Mutating a minibinder against the Lck SH2 domain

The starting design is a 63-residue minibinder with three helices, and the prediction cannot settle on where it sits against its target, the SH2 domain of the human tyrosine kinase Lck. In the cell, this domain recognizes phosphotyrosine peptides. All structures and binding effects here are computed, and none is an experimental finding.

Target sequence: WFFKNLSRKDAERQLLAPGNTHGSFLIRESESTAGSFSLSVRDFDQNQGEVVKHYKIRNLDNGGFYISPRITFPGLHELVRHYTNASDGLCTRLSRPC

Starting binder: QSEAERKKRILEELWYEAFREIERRGGSKRYYRALLLIMDDDDEEYYDIKIRRLEELLKEISQ

Computed backbone of the complex, before any changes:
Amino acid sequence: WFFKNLSRKDAERQLLAPGNTHGSFLIRESESTAGSFSLSVRDFDQNQGEVVKHYKIRNLDNGGFYISPRITFPGLHELVRHYTNASDGLCTRLSRPC
Amino acid sequence: QSEAERKKRILEELWYEAFREIERRGGSKRYYRALLLIMDDDDEEYYDIKIRRLEELLKEISQ
Repeated sequence: WFFKNLSRKDAERQLLAPGNTHGSFLIRESESTAGSFSLSVRDFDQNQGEVVKHYKIRNLDNGGFYISPRITFPGLHELVRHYTNASDGLCTRLSRPC
Repeated sequence: QSEAERKKRILEELWYEAFREIERRGGSKRYYRALLLIMDDDDEEYYDIKIRRLEELLKEISQ
């Protein structure tokens, strides 16, 4: 699910391609902030249809990650595992890596 | 410090303030969802717009 050199627009294109579904996701490097990551998630909206939402993954000084300050993770695998089990503020649970 | 860096700092302070206010108000899922989307990775050039959206969200939470 990790895409080192994938832009936001390319992430949307890949997640909306056939073979993906609601809850399909990827993690990519941020375009605007070097060293940061972004989570891109495919979802369904009754008015807009298939959509992709993007969330900033923030870095801790000690090397950890988080999207919400409520919970931090020592690595990206732990972050993905958590949000696979509960949406916890995201638009949907993560289900399938892109 | 550049003007953009100062606005980024203000934006992050407002974002954390909104997060704490949602926590104080019982943790509405709708407000958390809105808050997490304001700080996506594409908006460096739109700090003023994001600041305004955070201020509006804080006002809504406080009502």

Each design is built from and compared with the reference, the best design so far. Mutations are always in the binder.

We begin with Glu12Lys and Phe19Glu in helix 1 and Leu36Gly in helix 2, none of which has reliable starting contacts. The design is predicted to bind worse and is dropped. Its placement is also uncertain. Losing hydrophobic side chains and putting glycine in a helix could both hurt, but the mutations cannot be separated.

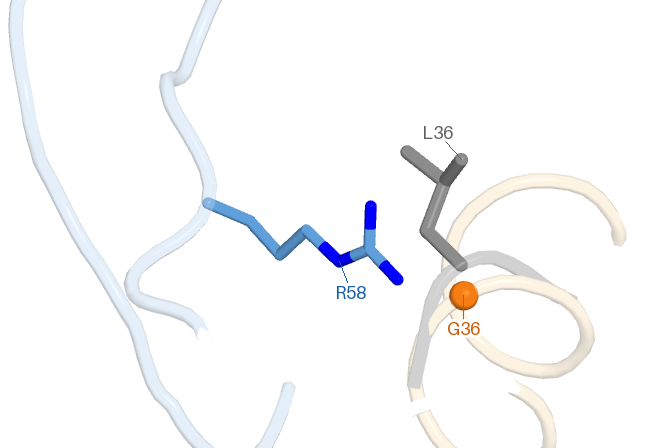
Leu36Gly near target Arg58, with the old binder laid onto the new pose; the old side chain is gray, the new one orange and target residues blue. In every panel, a dashed line is a polar contact in that particular model; the text counts only contacts that most of the models share.

The next design combines Glu12Gln, Tyr16Leu and Leu36Tyr on the same two helices, again with no known partners. Computed binding goes down, and the reference stays. With no trustworthy pose on either side, contacts offer no explanation.

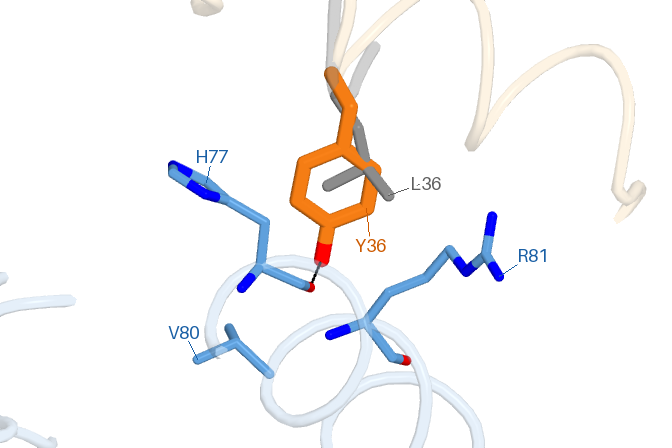
Leu36Tyr with target His77, Val80 and Arg81, the old binder laid onto the new pose.

Trp15Phe alone shrinks an aromatic ring in helix 1. Predicted affinity is about the same, and the mutation is not kept. The pose remains unresolved, so we can infer only that the larger ring offers no clear advantage here.

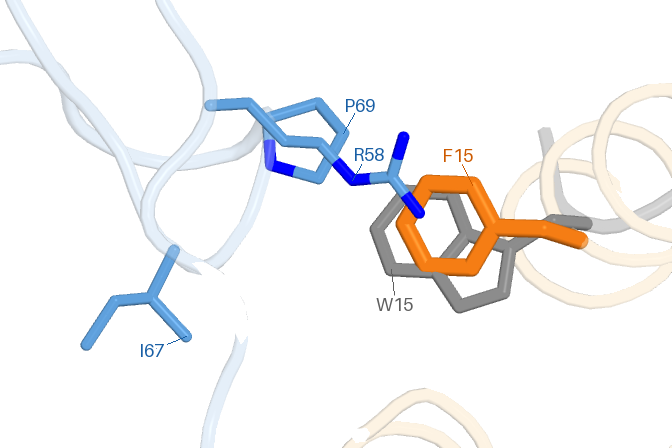
Trp15Phe with target Arg58, Ile67 and Pro69.

Next door, Tyr16Asp trades an aromatic ring for a short acid. This design comes out behind in the prediction and is set aside. Lost packing surface or aspartate's poor fit in helices could be responsible, though there is no dependable pose to check.

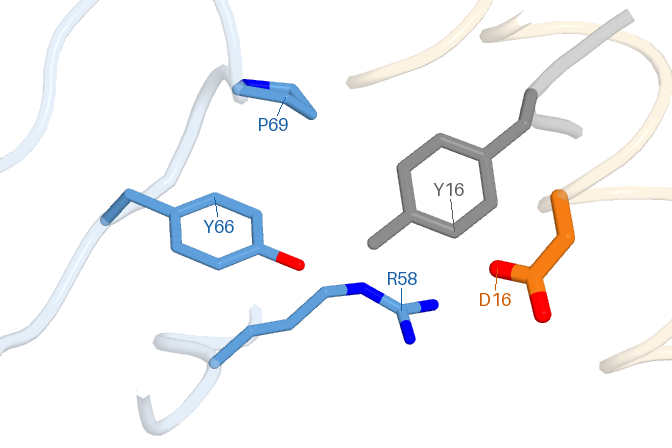
Tyr16Asp with target Arg58, Tyr66 and Pro69.

Glu23Tyr, Tyr32Leu and Asp41Leu change helix 1, helix 2 and the following loop, respectively. Together they are predicted to weaken binding, so the starting design remains the reference. The binder still has no settled position, and no single mutation can be blamed.

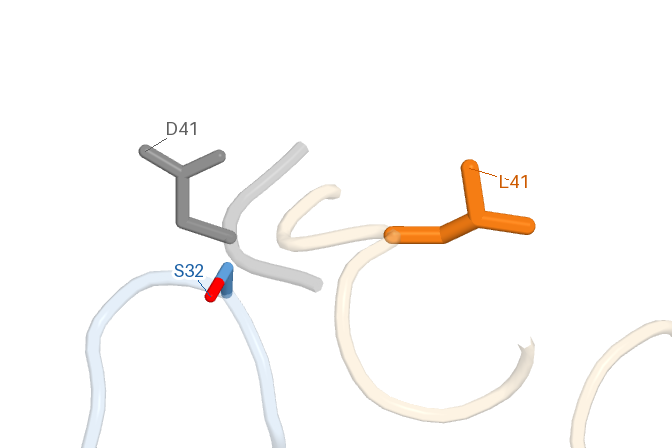
Asp41Leu near target Ser32, the old binder laid onto the new pose.

Lys29Glu reverses a charge early in helix 2, where the lysine has no assignable partner. The design is predicted to bind better and becomes the reference. There is now a credible pose, in which Glu29 forms a salt bridge with target Arg70. A lysine would probably repel that arginine, whereas glutamate can help anchor the helix beside it.

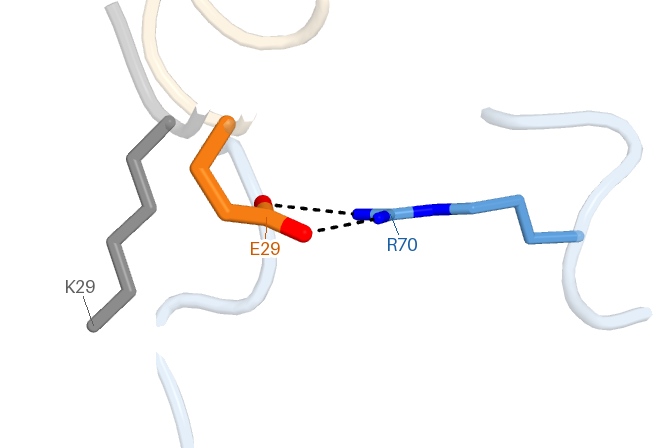
Lys29Glu with target Arg70.

Asp41Glu lengthens a loop acid that pairs with target Arg28, rests against Ser38 and lies near the like-charged Glu31. Computed binding hardly moves, and aspartate stays. The glutamate keeps the Arg28 bridge, adds one to target Arg8 and hydrogen bonds to Ser38, but it is still near Glu31. Either acid seems to suit this arginine-lined pocket, with the added contacts perhaps offset by the cost of ordering a longer side chain.

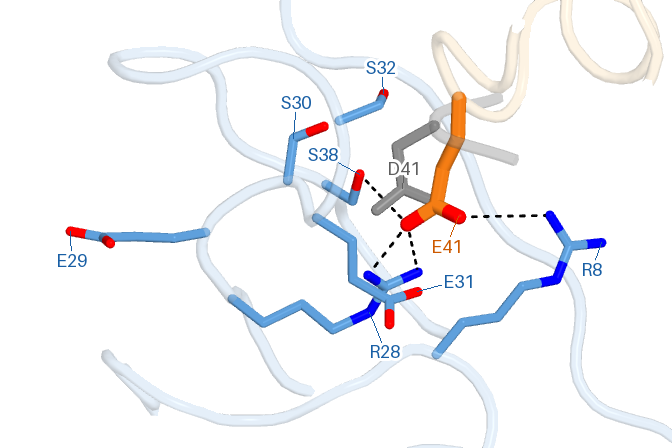
Asp41Glu with target residues including Arg8, Arg28, Glu31 and Ser38.

Tyr32Leu now appears alone, replacing a helix 2 ring that leans on target Arg70. Predicted affinity is higher, and the mutation is carried forward. Leucine touches both Arg70 and Gly89 of the target. Meanwhile, binder Glu23 gains a salt bridge to Arg70, and binder Met39 settles against target His54 and Tyr55. The smaller side chain probably lets the helices seat more snugly. Its earlier appearance in a losing combination was a poor guide to its effect here.

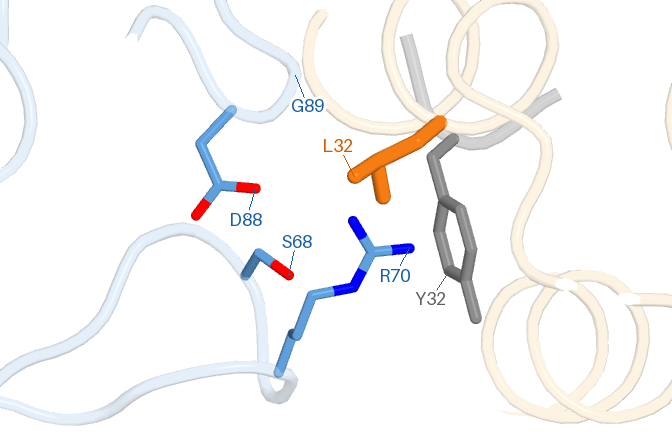
Tyr32Leu with target Ser68, Arg70, Asp88 and Gly89.

The next design joins Trp15Phe, Met39Ala and Glu56Ala. Trp15 lies against target Arg58 and Pro69, while Met39, at the end of helix 2, covers target His54, Tyr55 and Lys56. Binder Glu56, in helix 3, has no lasting contact. The combination is predicted to strengthen binding and becomes the reference. Phe15 keeps the tryptophan's partners, and Ala39 only grazes target Lys56 and Arg58. Binder Glu12 now forms salt bridges with both of those basic residues, and binder Asp40 switches from target Lys56 to Arg8. Removing bulk may let these charges pair up, but no mutation is isolated in this background.

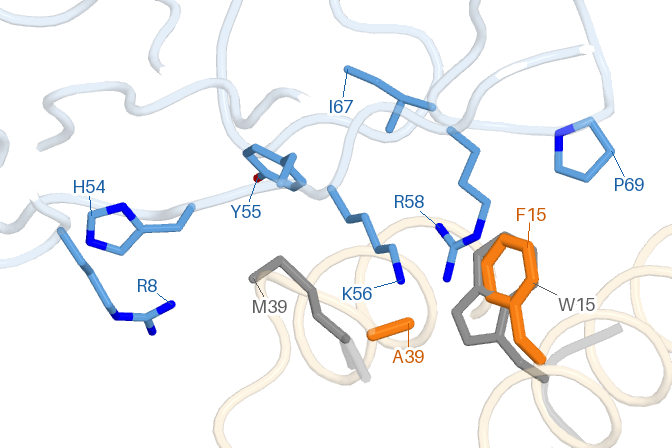
Trp15Phe and Met39Ala with target residues including His54, Tyr55, Lys56, Arg58 and Pro69.

Asp40Leu puts a hydrophobic side chain in place of the loop acid paired with target Arg8. The prediction is essentially unchanged, and the reference stands. Leucine lies against target Lys53 and Tyr55, and binder Asp41 gains backbone hydrogen bonds, but the Arg8 bridge goes and binder Leu37 loses touch with Tyr55. It looks like an even trade.

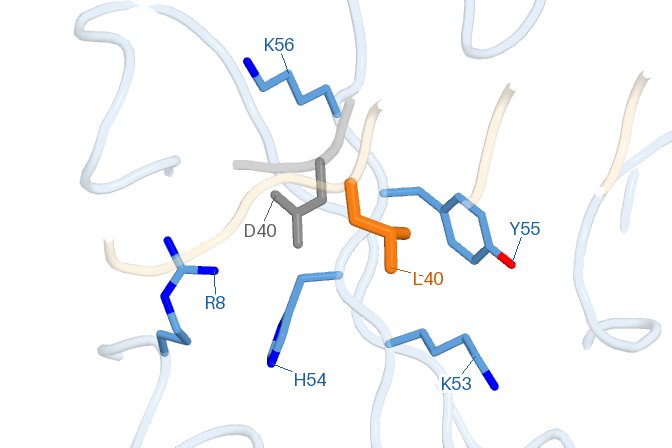
Asp40Leu with target Arg8, Lys53, His54, Tyr55 and Lys56.

Phe15Tyr adds a hydroxyl to the ring resting on target Arg58 and Pro69. Predicted affinity is lower, so phenylalanine stays. Tyrosine keeps those contacts and hydrogen bonds to the backbone of target Ile67, yet binder Glu29 loses its salt bridge to Arg70. Accommodating the hydroxyl may shift the binder or shed bound water at a cost the new bond does not repay.

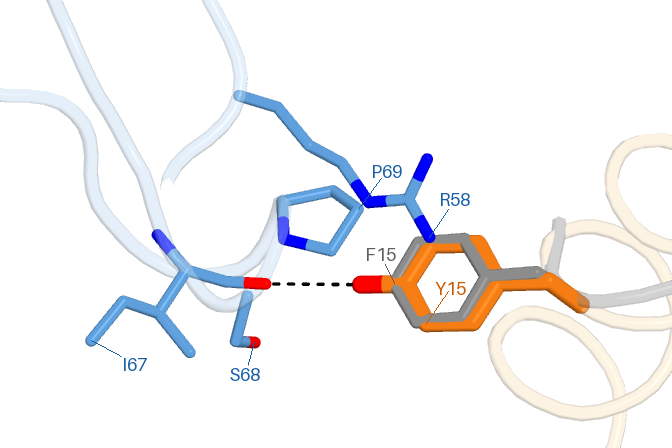
Phe15Tyr with target Arg58, Ile67, Ser68 and Pro69.

Back in the loop, Asp40Gly removes the side chain that reaches target Arg8. The design comes out level in the prediction and is not adopted. Glycine only brushes target His54, Tyr55 and Lys56, while binder Asp41 and Asp42 pick up contacts with Arg8. These neighbors appear to cover for the missing acid.

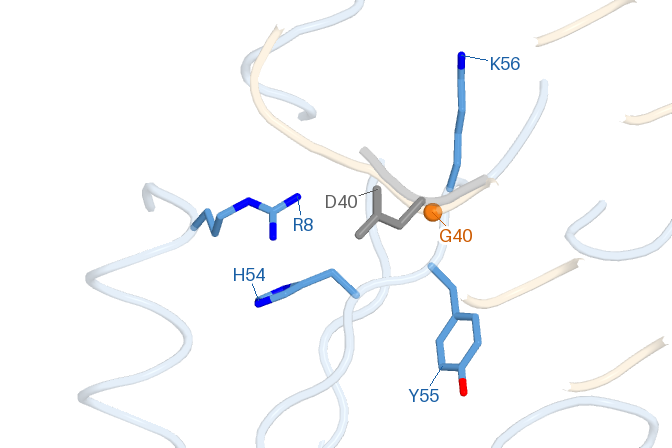
Asp40Gly with target Arg8, His54, Tyr55 and Lys56.

Ile10Glu places an acid at a helix 1 position with no persistent target contact. Computed binding goes up, making this the reference. Glu10 does not engage the target either, and the only addition is binder Asp43 touching target Arg8. The contacts do not really explain the gain, although distant attraction to a basic surface is possible.

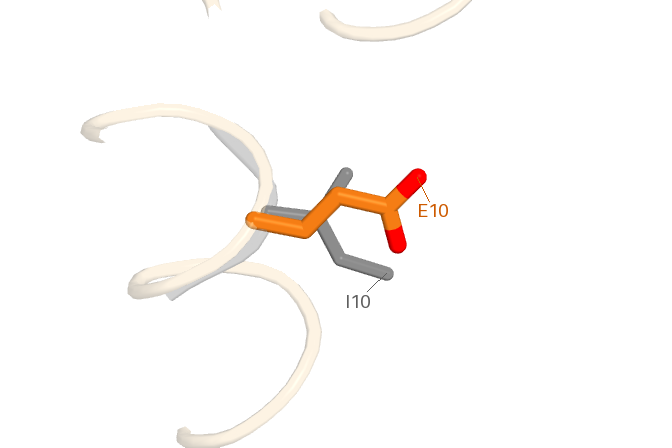
Ile10Glu, with no target residue close enough to draw.

Lys8Ala, Leu11Ile and Ala18Thr all fall in helix 1. Of the old residues only Lys8 engages the target, hydrogen bonding to Thr33 while sitting near the like-charged Lys56. The design is predicted to bind worse, with some doubt, and is not kept. None of the new side chains holds a target contact, and binder Asp43 leaves target Arg8. The lost hydrogen bond may matter, as may adding beta-branched residues to a helix.

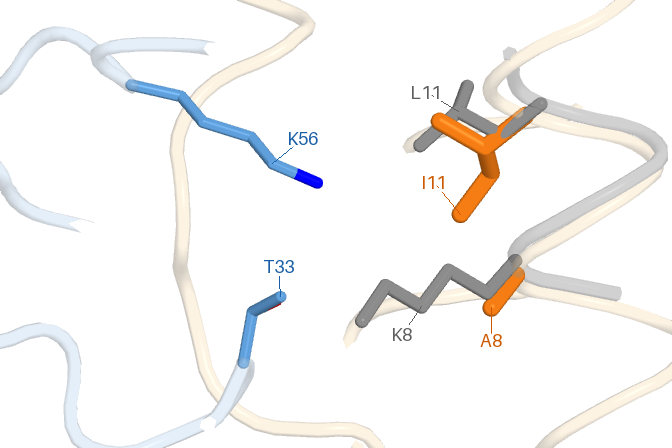
Lys8Ala and Leu11Ile with target Thr33 and Lys56.

Ala18Thr returns with Glu13Arg in helix 1 and Glu55Arg in helix 3, all at positions without stable target contacts. This design comes out ahead in the prediction and takes over as the reference. The new residues also stay off the target, and binder Glu12 loses its bridge to target Lys56, so contacts do not account for the result. An effect within the binder is plausible. Since the binder becomes more positive, overall negative charge is evidently no general rule.

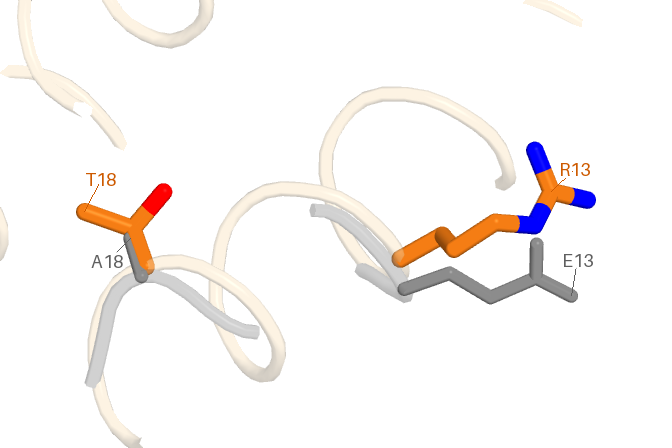
Glu13Arg and Ala18Thr, with no target residue close enough to draw.

Asp40Gly is tried again on this reference, where the aspartate both pairs with target Arg8 and rests on His54. This time it is predicted to weaken binding, and aspartate stays. Glycine makes a backbone hydrogen bond with target Lys56, and binder Asp41 takes up the Arg8 bridge. However, binder Lys8 and Asp41 lose hydrogen bonds to target Ser32, and binder Arg33 loses target Leu90. Whether the loop can compensate for a flexible glycine seems to depend on the rest of the binder.

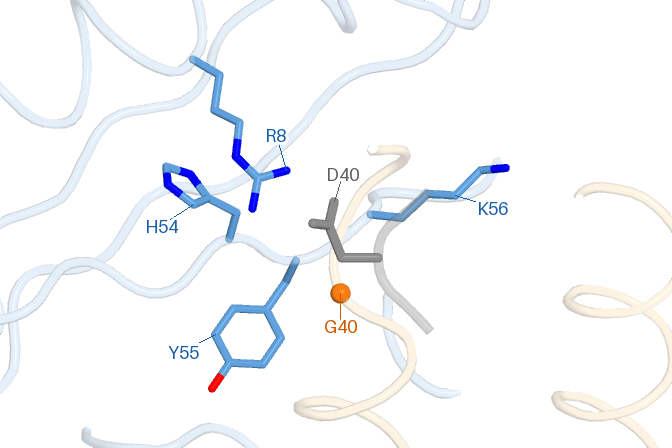
Asp40Gly with target Arg8, His54, Tyr55 and Lys56.

Thr18Ala and Ala39Met restore two original residues, alongside Ile38Leu in helix 2. Thr18 and Ile38 have no regular target partners, and Ala39 just skims target Arg58. Predicted affinity is far lower, and the design is dropped. Met39 makes a backbone hydrogen bond with target Lys56, and binder Asp41 gains bridges to target Arg8 and Arg28. In helix 1, though, Lys8 loses target Ser32 and Thr33, and Glu12 loses target Arg58. Methionine's bulk may displace that helix, which would fit Glu12 gaining its bridges when alanine came in, but neither design isolates position 39.

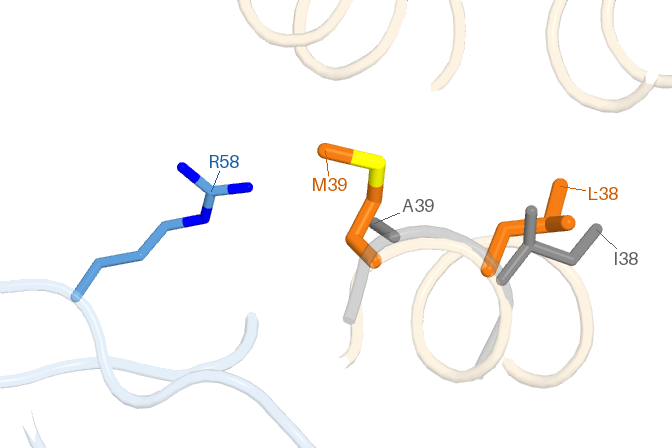
Ala39Met and Ile38Leu with target Arg58.

The best design overall is therefore the one that introduces Glu13Arg, Ala18Thr and Glu55Arg, on top of Lys29Glu, Tyr32Leu, Trp15Phe, Met39Ala, Glu56Ala and Ile10Glu. It is predicted to bind far better than the start, with a confidently modelled interface.

Final binder: QSEAERKKRELERLFYETFREIERRGGSERYLRALLLIADDDDEEYYDIKIRRLRALLKEISQ

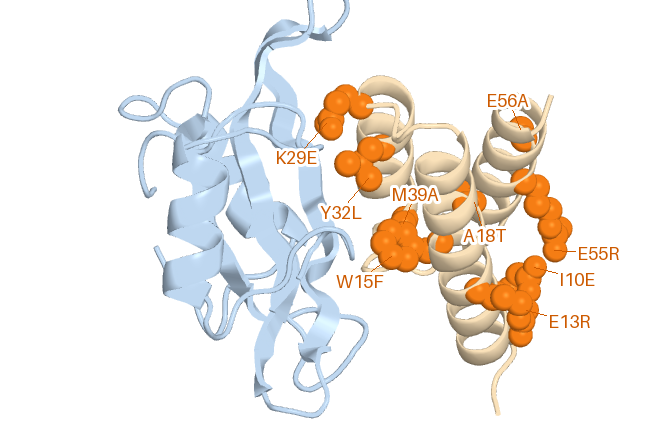
The whole final complex, with the target pale blue, the binder pale orange and side chains that differ from the start as orange spheres.

For this target, the predictions favor acids placed opposite particular basic residues. Binder Glu23 and Glu29 meet target Arg70, and binder Glu12 meets Arg58. In the binder's loop, Asp40, Asp41 and Asp42 pair with target Arg8, Lys56 and Arg28, respectively. Glu29 has the most direct support, while the loop acids can exchange partners.

Among these charges, the predictions favor close-fitting nonpolar surfaces. The binder's aromatic Phe15, Tyr16 and Phe19 gather around target Pro69. On helix 2, Leu32 and Arg33 lie against the target loop around Gly89, and Leu36 and Leu37 cover target Tyr55. Leucine is preferred to tyrosine at binder position 32. A small residue at 39 and a hydrogen-bonding lysine at 8 also look favorable, though only from combined mutations.

The predictions argue against lysine at 29, tyrosine at 15, aspartate at 16 and, in the final setting, glycine at 40. They also suggest judging any new hydrogen bond or salt bridge by what it displaces elsewhere, and giving attention to positions off the interface, where mutations can raise predicted affinity without a steady contact of their own.